Mutating a nanobody against HUB1

The target is the ubiquitin-like modifier HUB1 from Sordariales: MIIVTVNDRLGTKAQIPALPSDTIKQFKVMVAMKIGREPHEILLKRQGERPFKDILTLSEYGISNGVQIDLEVDAGD

The starting nanobody, numbered sequentially along the chain, is: QVQLQESGGGLVQAGGSLRLSCAASGRGFIPLAMGWFRQAPGKEREFVATVLWSTGTTVYADFVKGRFTLSRDNAKNMVYLQMNSLKPEDTAVYYCGAIATRDPDDLSVARHYWGQGTQVTVSS

Predicted starting complex, target first:
Amino acid sequence: MIIVTVNDRLGTKAQIPALPSDTIKQFKVMVAMKIGREPHEILLKRQGERPFKDILTLSEYGISNGVQIDLEVDAGD
Amino acid sequence: QVQLQESGGGLVQAGGSLRLSCAASGRGFIPLAMGWFRQAPGKEREFVATVLWSTGTTVYADFVKGRFTLSRDNAKNMVYLQMNSLKPEDTAVYYCGAIATRDPDDLSVARHYWGQGTQVTVSS
């Protein structure tokens, strides 16, 4: 079990428990539940990089305990 | 098509306990996560707890501090929230929330569903 922090540009931080073997898809579902959004509205990435691909795992992106990643939420327009 | 039905709310004295239940129903939808939110009068809805359906990983809000326990019955698509050591500040409408999909490989069709809510009132 690892704890990953997601942080949006508005100063919101959320700590999300996950397994290193979780896919980005699975992780997005947990994030979406915690912030009350739908998974398709969410992009996860590191600063200056393309959004993470849903099929890859947290471990494949080198996401370990205490890592902070960027959260972007699509407002739907 | 997915319906969420909460039950178990009511009036309880401070220090008491309640157990909330939520049942999900609907054809062709697979739950990805289910959990609980609450909204007190004049406040924004806030997250309480959720479980990821694939792994059983559970997340709680910081204010829970071990007083609430989320559990589930995978076969019945049900989640339960055991609330102990209740305080007057826990007074709120509690909403079941679920993310469900017809295609677990395509998040573009996954949607967040909400129940109608169940009132929890904690008297001092």
């Amino acid at each position: 079990m690892i704890i990953v922090t997601v942080n949006d540009r508005l100063g919101t931080k959320a700590q999300i428990p996950a397994l290193p073997s979780d896919t980005i898809k699975q992780f997005k579902v947990m994030v979406a539940m915690k912030i009350g959004r739908e998974p398709h509205e969410i992009l996860l990435k590191r600063q200056g990089e393309r959004p993470f691909k849903d099929i890859l795992t947290l471990s494949e992106y080198g996401i370990s305990n205490g890592v902070q990643i960027d959260l972007e939420v699509d407002a739907g327009d | 098509q997915v319906q969420l039905q909460e039950s178990g709310g009511g009036l309880v004295q401070a220090g008491g306990s309640l157990r909330l239940s939520c049942a999900a129903s609907g054809r062709g939808f697979i739950p990805l996560a289910m959990g609980w939110f609450r909204q007190a009068p004049g406040k924004e809805r806030e997250f309480v707890a959720t479980v990821l359906w694939s792994t059983g990983t559970t997340v709680y809000a910081d204010f829970v501090k071990g007083r609430f326990t989320l559990s589930r019955d995978n076969a019945k698509n049900m989640v339960y929230l055991q609330m102990n050591s209740l305080k007057p500040e826990d007074t709120a409408v509690y909403y079941c929330g679920a993310i469900a999909t017809r295609d677990p490989d395509d998040l573009s069709v996954a949607r967040h569903y909400w129940g109608q809510g169940t009132q929890v009132t904690v008297s001092s």

All structures and changes in binding here are computational predictions, with no measurement to confirm them.

The first variant changes T to F at position 57 in CDR2, and predicted affinity increases. The threonine rests against target M1 and M30. The phenylalanine keeps M1 and trades M30 for P17, A18 and L19, at the end of a target strand. A broad ring probably covers this nonpolar patch better than a small, polar side chain can. F57 becomes part of the parent sequence.

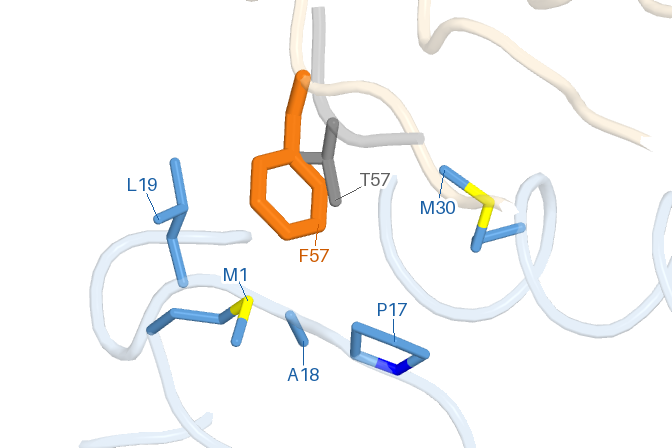
T to F at position 57 beside target M1, P17, A18, L19 and M30, with the old side chain gray, the new one orange and target residues blue. Only one of the repeated predictions is pictured each time, with dashes for its possible hydrogen bonds; the description keeps to bonds found in a majority of the models.

Next come L to F at position 52 in CDR2, with L to F at 107 and S to A at 108 in CDR3. The variant ranks far worse. F52 shifts from target Q26 and V29 to V29 and M30, while F107 keeps target K25 and gains V29 but gives up K28 and P39. Binder S54 also loses its hydrogen bond to target Q26. Two rigid rings may crowd the target helix, though neither is tested alone.

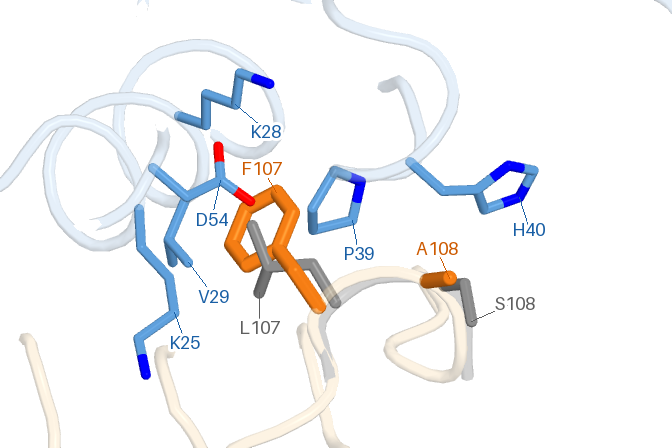
L to F at 107 and S to A at 108, with target K25, K28, V29, P39, H40 and D54.

With L to Y at position 32 in CDR1, plus T to P at 50 and S to D at 54 in CDR2, predicted binding is weaker. Y32 adds target K25 to its contact with V29, P50 still meets target M30 and M33, and D54 still hydrogen bonds to target Q26. However, the salt bridge from binder D105 to target K25 disappears. That loss could matter, as could placing proline in a strand that normally relies on backbone hydrogen bonds.

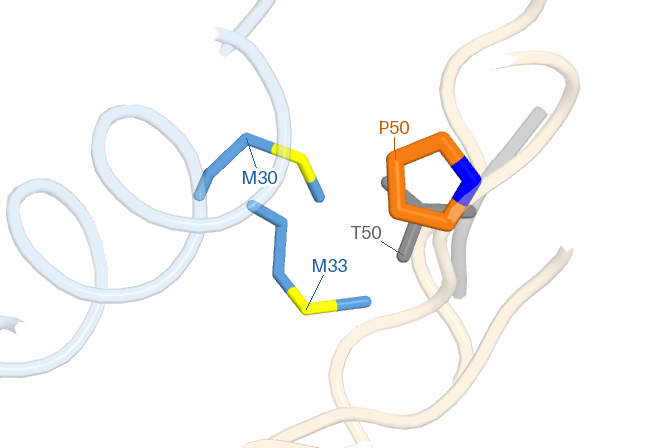
T to P at position 50, with target M30 and M33.

Combining M to A at position 34 in CDR1 with G to S at 97 and H to M at 112 in CDR3 is expected to enhance affinity. Binder positions 34 and 97 only graze target M33, before and after. M112 gives up the histidine's hydrogen bond to the backbone of target R37, but lies against M33, G36, R37 and E38 and keeps a backbone hydrogen bond to E38. Framework F37 also reaches target G36. Flexible methionine may fit well where the helix runs into a loop, although the credit belongs to the group. All three mutations are carried forward.

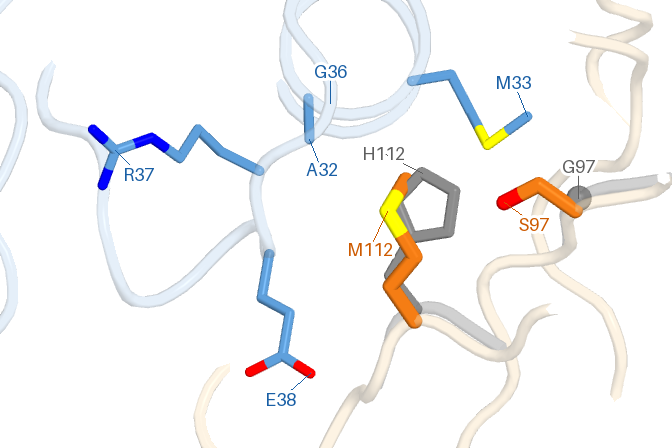
H to M at 112 and G to S at 97, with target A32, M33, G36, R37 and E38.

A variant with A to S at position 33 in CDR1, and L to I at 52 and V to N at 59 in CDR2, scores below the parent sequence. S33 stays on target M33, I52 moves from target Q26 and V29 to M30, and N59 gains a hydrogen bond to target K34. Meanwhile binder F57 slips off target A18 and L19, and binder S54 no longer bonds to Q26. The new polar contact apparently does not make up for these changes.

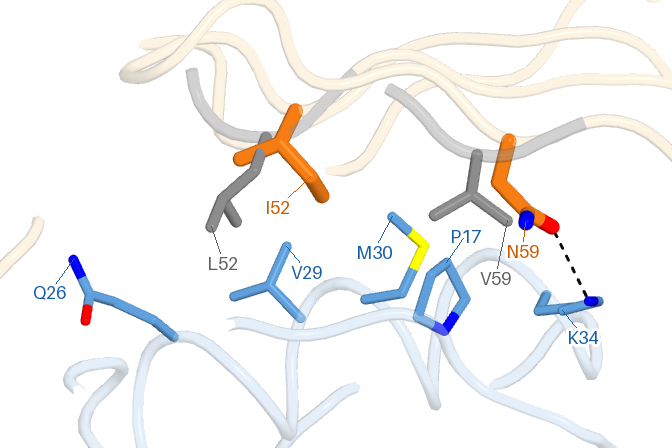
V to N at 59 and L to I at 52, with target P17, Q26, V29, M30 and K34.

On its own, S to H at position 54 decreases predicted affinity. The serine hydrogen bonds to target Q26, whereas the histidine finds no stable partner. Binder L52 and F57 both shift toward target M30, leaving Q26 and L19 respectively, so the cost may include a wider disturbance of CDR2.

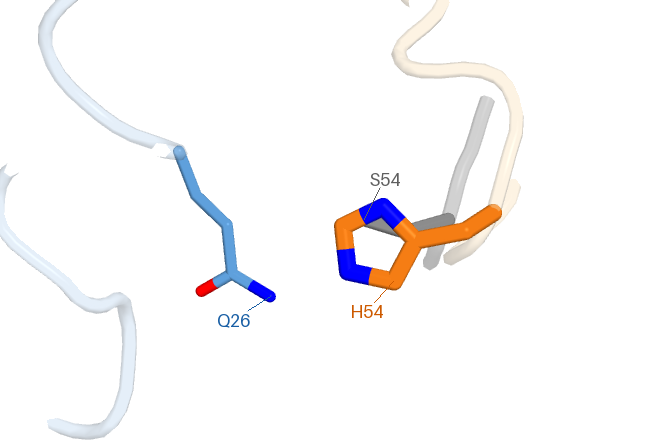
S to H at position 54, with target Q26.

The next variant carries L to G at position 52, T to S at 55 and L to P at 107, and it ranks better. G52 merely brushes target M30, S55 has no lasting contact, and P107 retains target K25 but not K28 or P39. Even the bond between binder S54 and target Q26 goes, so it is not essential. In exchange, binder V59 gains target I16 and K34, and binder I99 gains target V29. Removing bulk may let the nanobody settle differently, and proline may stiffen CDR3, but the contacts alone do not explain the improvement. These three mutations join the parent sequence.

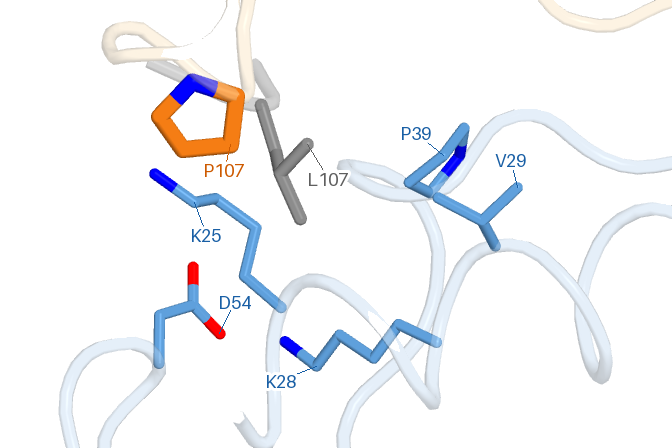
L to P at position 107, with target K25, K28, V29, P39 and D54.

Three CDR3 mutations, A to F at position 98, P to W at 104 and A to F at 110, are together expected to reduce affinity. F110 extends from target P39 to K25 and V29, while F98 remains marginal to the interface. W104 loses the backbone hydrogen bond that proline makes to target K25, and binder P107 and R111 stop packing against target K25 and E38. So much aromatic bulk plausibly distorts the loop.

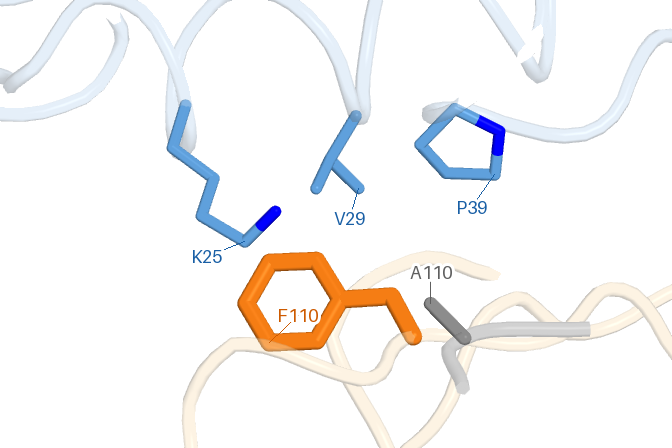
A to F at position 110, with target K25, V29 and P39.

Predicted binding is much weaker with T to S at position 50, F to E at 57 and P to D at 104. S50 preserves the contact with target M33. E57 hydrogen bonds to the backbone of target L19, but leaves P17 and brings a negative charge close to target D22. D104 loses the backbone bond to target K25. Charge repulsion and poorer coverage of the nonpolar patch are likely contributors.

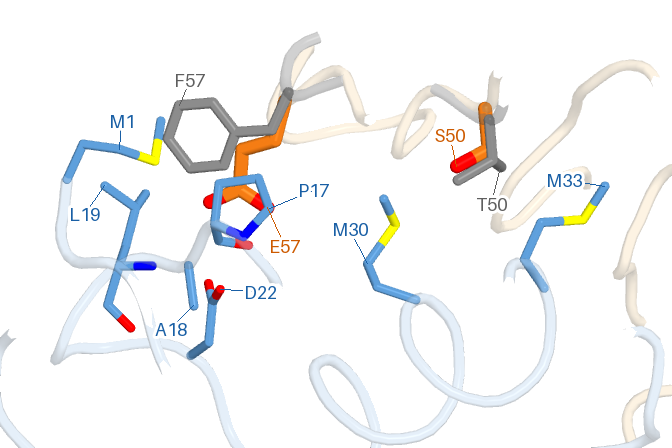
F to E at 57 and T to S at 50, with target M1, P17, A18, L19, D22, M30 and M33.

Changing V to L at position 109 in CDR3 leaves predicted affinity about the same. Neither side chain makes sustained contact with the target, so the extra carbon has little to act on. The parent sequence keeps its valine.

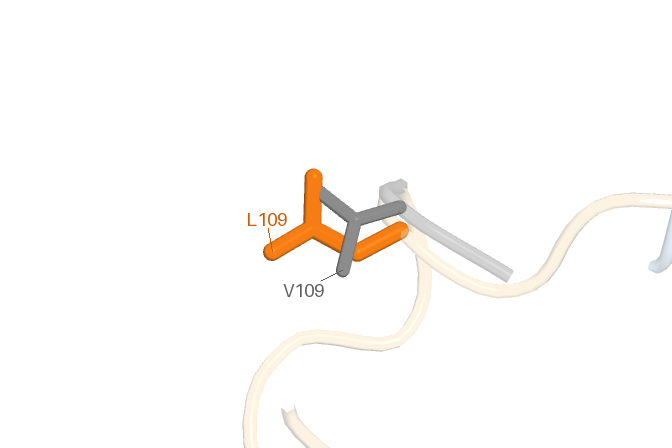
V to L at position 109, with no target residue near enough to draw.

A to S at position 33, F to T at 57 and S to N at 108 give a variant that scores far below the parent sequence. S33 only skims the target helix, where alanine sits against M33. T57 holds just P17 of the target patch that phenylalanine spans, and N108 remains at the fringe near target H40. The result agrees with the earlier preference for F57, though the serine may share the blame.

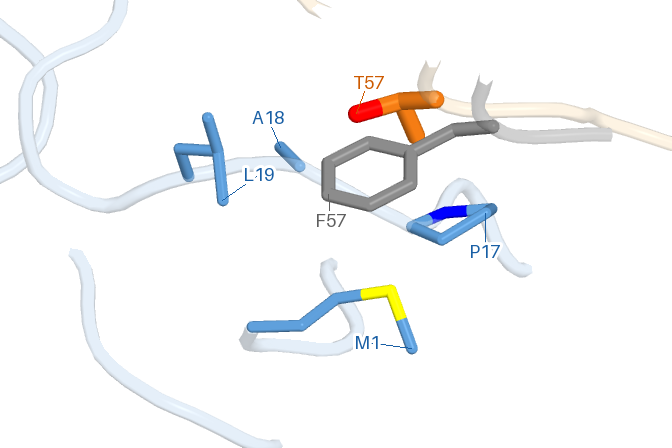
F to T at position 57, with target M1, P17, A18 and L19.

With G to Q at position 35, G to A at 52 and P to L at 104, the ranking is far worse. The complex cannot be modelled with confidence, so there are no new contacts to interpret. In the parent sequence the two glycines lie just off target M33 and M30, and there may be little room for side chains there.

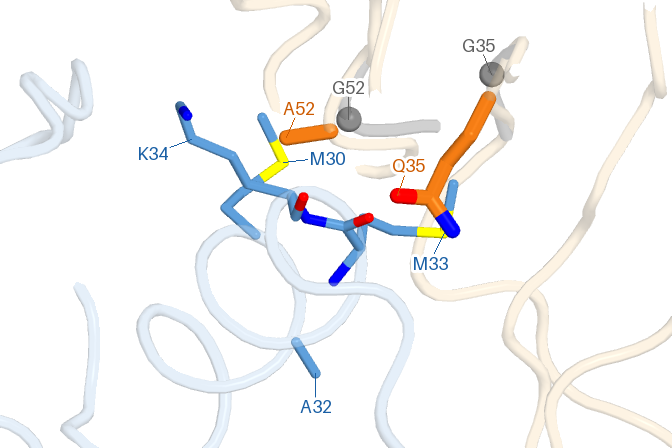
G to A at 52 and G to Q at 35, laid onto the parent sequence's pose, with target M30, A32, M33 and K34.

The single mutation A to F at position 33 sharply decreases predicted affinity. The ring touches target V29 and M30 as well as the M33 that alanine meets. But binder F57 loses target A18 and L19, and binder V59 loses target I16. A large side chain here seems to act as a wedge, gaining contacts on the helix while pulling CDR2 away from the strand.

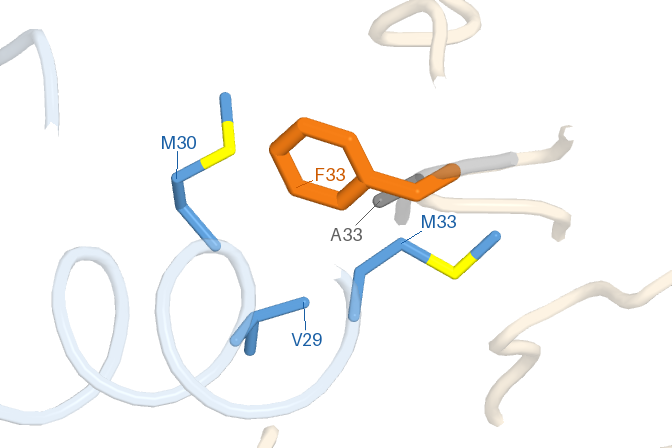
A to F at position 33, with target V29, M30 and M33.

Putting L to Y at position 32 and P to D at 107 together with A to F at 33 also ranks far worse. No reliable pose emerges to replace the parent sequence's contacts from these positions to target V29, K25 and M33. F33 is damaging by itself, so little can be concluded about the other two.

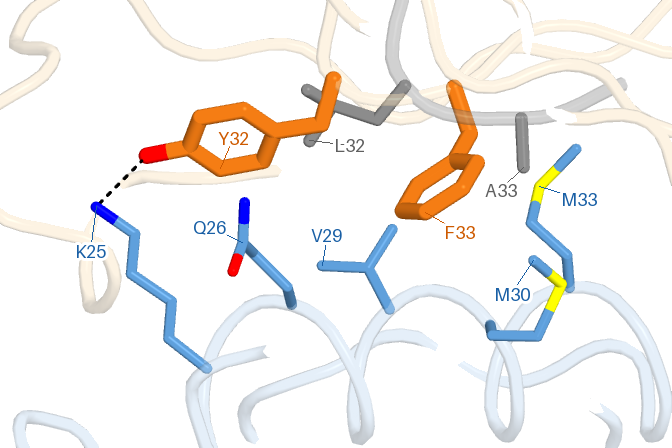
A to F at 33 and L to Y at 32, with target K25, Q26, V29, M30 and M33.

Reverting A to M at position 34 makes no clear difference to predicted binding. Either residue only grazes target M33, although binder M112 picks up packing against target E38. This suggests that the earlier gain owed more to S97, M112 or both. A34 stays in the parent sequence.

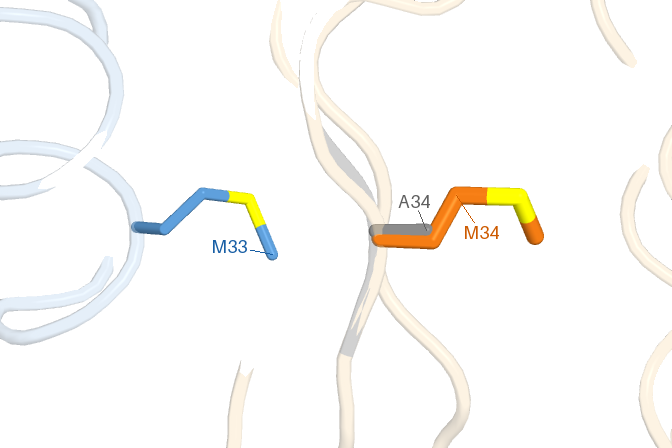
A to M at position 34, with target M33.

T to S at position 50, G to R at 52 and D to S at 105 are expected to lower affinity. R52 forms a salt bridge with target D22 and lies against M30. S50 stays on target M33, and S105 loses the aspartate's faint contact with target K25. Once again binder F57 leaves target A18 and L19, and binder V59 leaves I16. The salt bridge appears to be a poor trade for that packing.

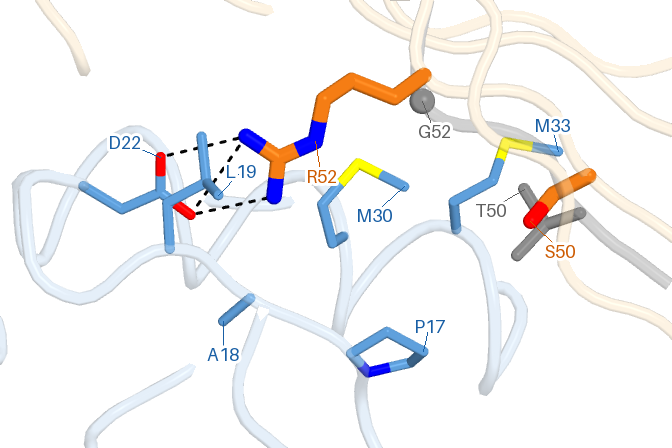
G to R at 52 and T to S at 50, with target P17, A18, L19, D22, M30 and M33.

The variant with A to S at position 34, D to E at 105 and R to T at 111 ranks worse. Binder positions 34 and 105 remain peripheral. The clearest change is in CDR3, where R111 lies along target E38 and forms a salt bridge with it, while the short, neutral threonine hardly reaches it. Losing that pair is the likeliest cause.

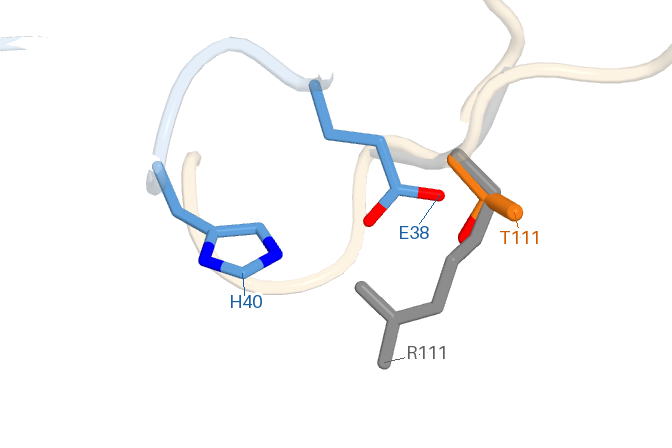
R to T at position 111, with target E38 and H40.

Predicted affinity also decreases with F to L at position 57, I to M at 99 and R to H at 111. L57 keeps target M1, P17 and A18 but falls short of L19. M99 meets the same target residues as isoleucine: V29, A32, M33 and P39. H111 replaces the salt bridge to target E38 with a hydrogen bond. The substitutions look conservative, but reduced reach at 57 and lost charge at 111 could each cost something.

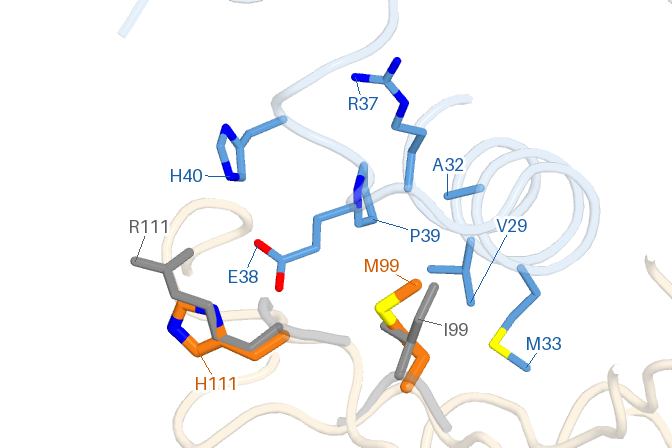
I to M at 99 and R to H at 111, with target V29, A32, M33, R37, E38, P39 and H40.

A to W at position 33, D to G at 105 and R to H at 111 make predicted binding much weaker. The pose is too uncertain to read contacts from. Tryptophan is even larger than the phenylalanine that fares badly at 33, so crowding against target M33 is plausible, possibly compounded by removing the arginine that pairs with target E38.

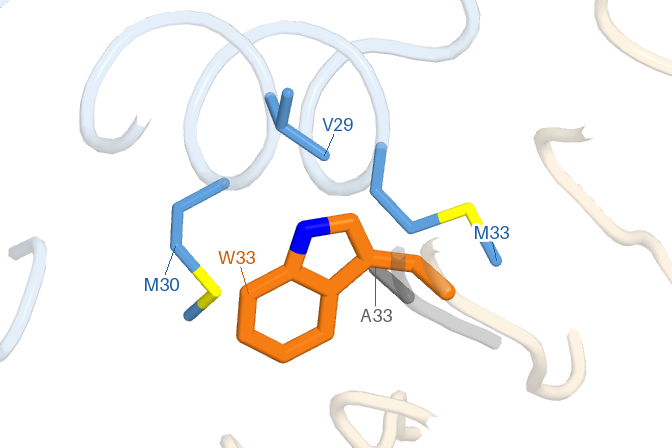
A to W at position 33, with target V29, M30 and M33.

The best design ranks far better than the start and has a confidently predicted interface. It carries A34, G52, S55, F57, S97, P107 and M112, and its sequence is: QVQLQESGGGLVQAGGSLRLSCAASGRGFIPLAAGWFRQAPGKEREFVATVGWSSGFTVYADFVKGRFTLSRDNAKNMVYLQMNSLKPEDTAVYYCSAIATRDPDDPSVARMYWGQGTQVTVSS

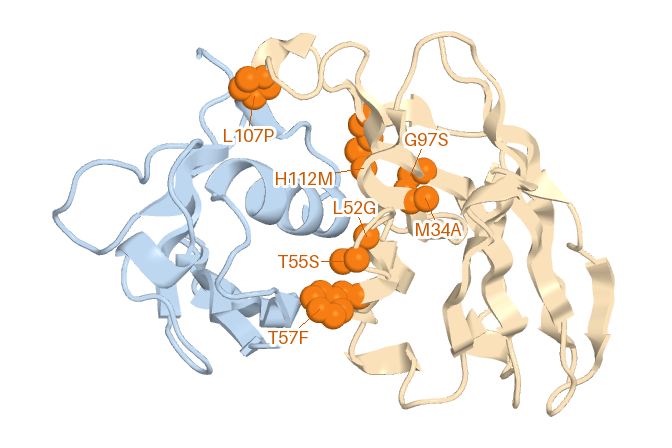
The whole final complex, with the target pale blue, the binder pale orange and side chains that differ from the start as orange spheres.

The predictions favor a binder that fits closely around the target helix bearing V29 and M33 while also covering the neighboring strand. Binder L32, A33, T50 and I99 pack against that helix, with F47 against target K34. Position 33 does best as a small nonpolar residue, and glycine at 52 belongs to the best combination. The clearest gain is an aromatic ring at binder position 57, spanning target M1 and P17 through L19, supported by nonpolar V59 on target I16, P17 and K34.

In CDR3, the predictions favor positively charged R111 opposite target E38, flexible M112 against target M33 and G36, small A110 on target P39, and prolines at 104 and 107 beside target K25, though these preferences rest on grouped mutations. They disfavor bulk at 33, histidine at 54, a negative charge at 57 near target D22, and several new aromatic rings in CDR3 at once. Variants that gain a hydrogen bond or salt bridge while loosening the hold of position 57 on the target are consistently predicted to bind more weakly.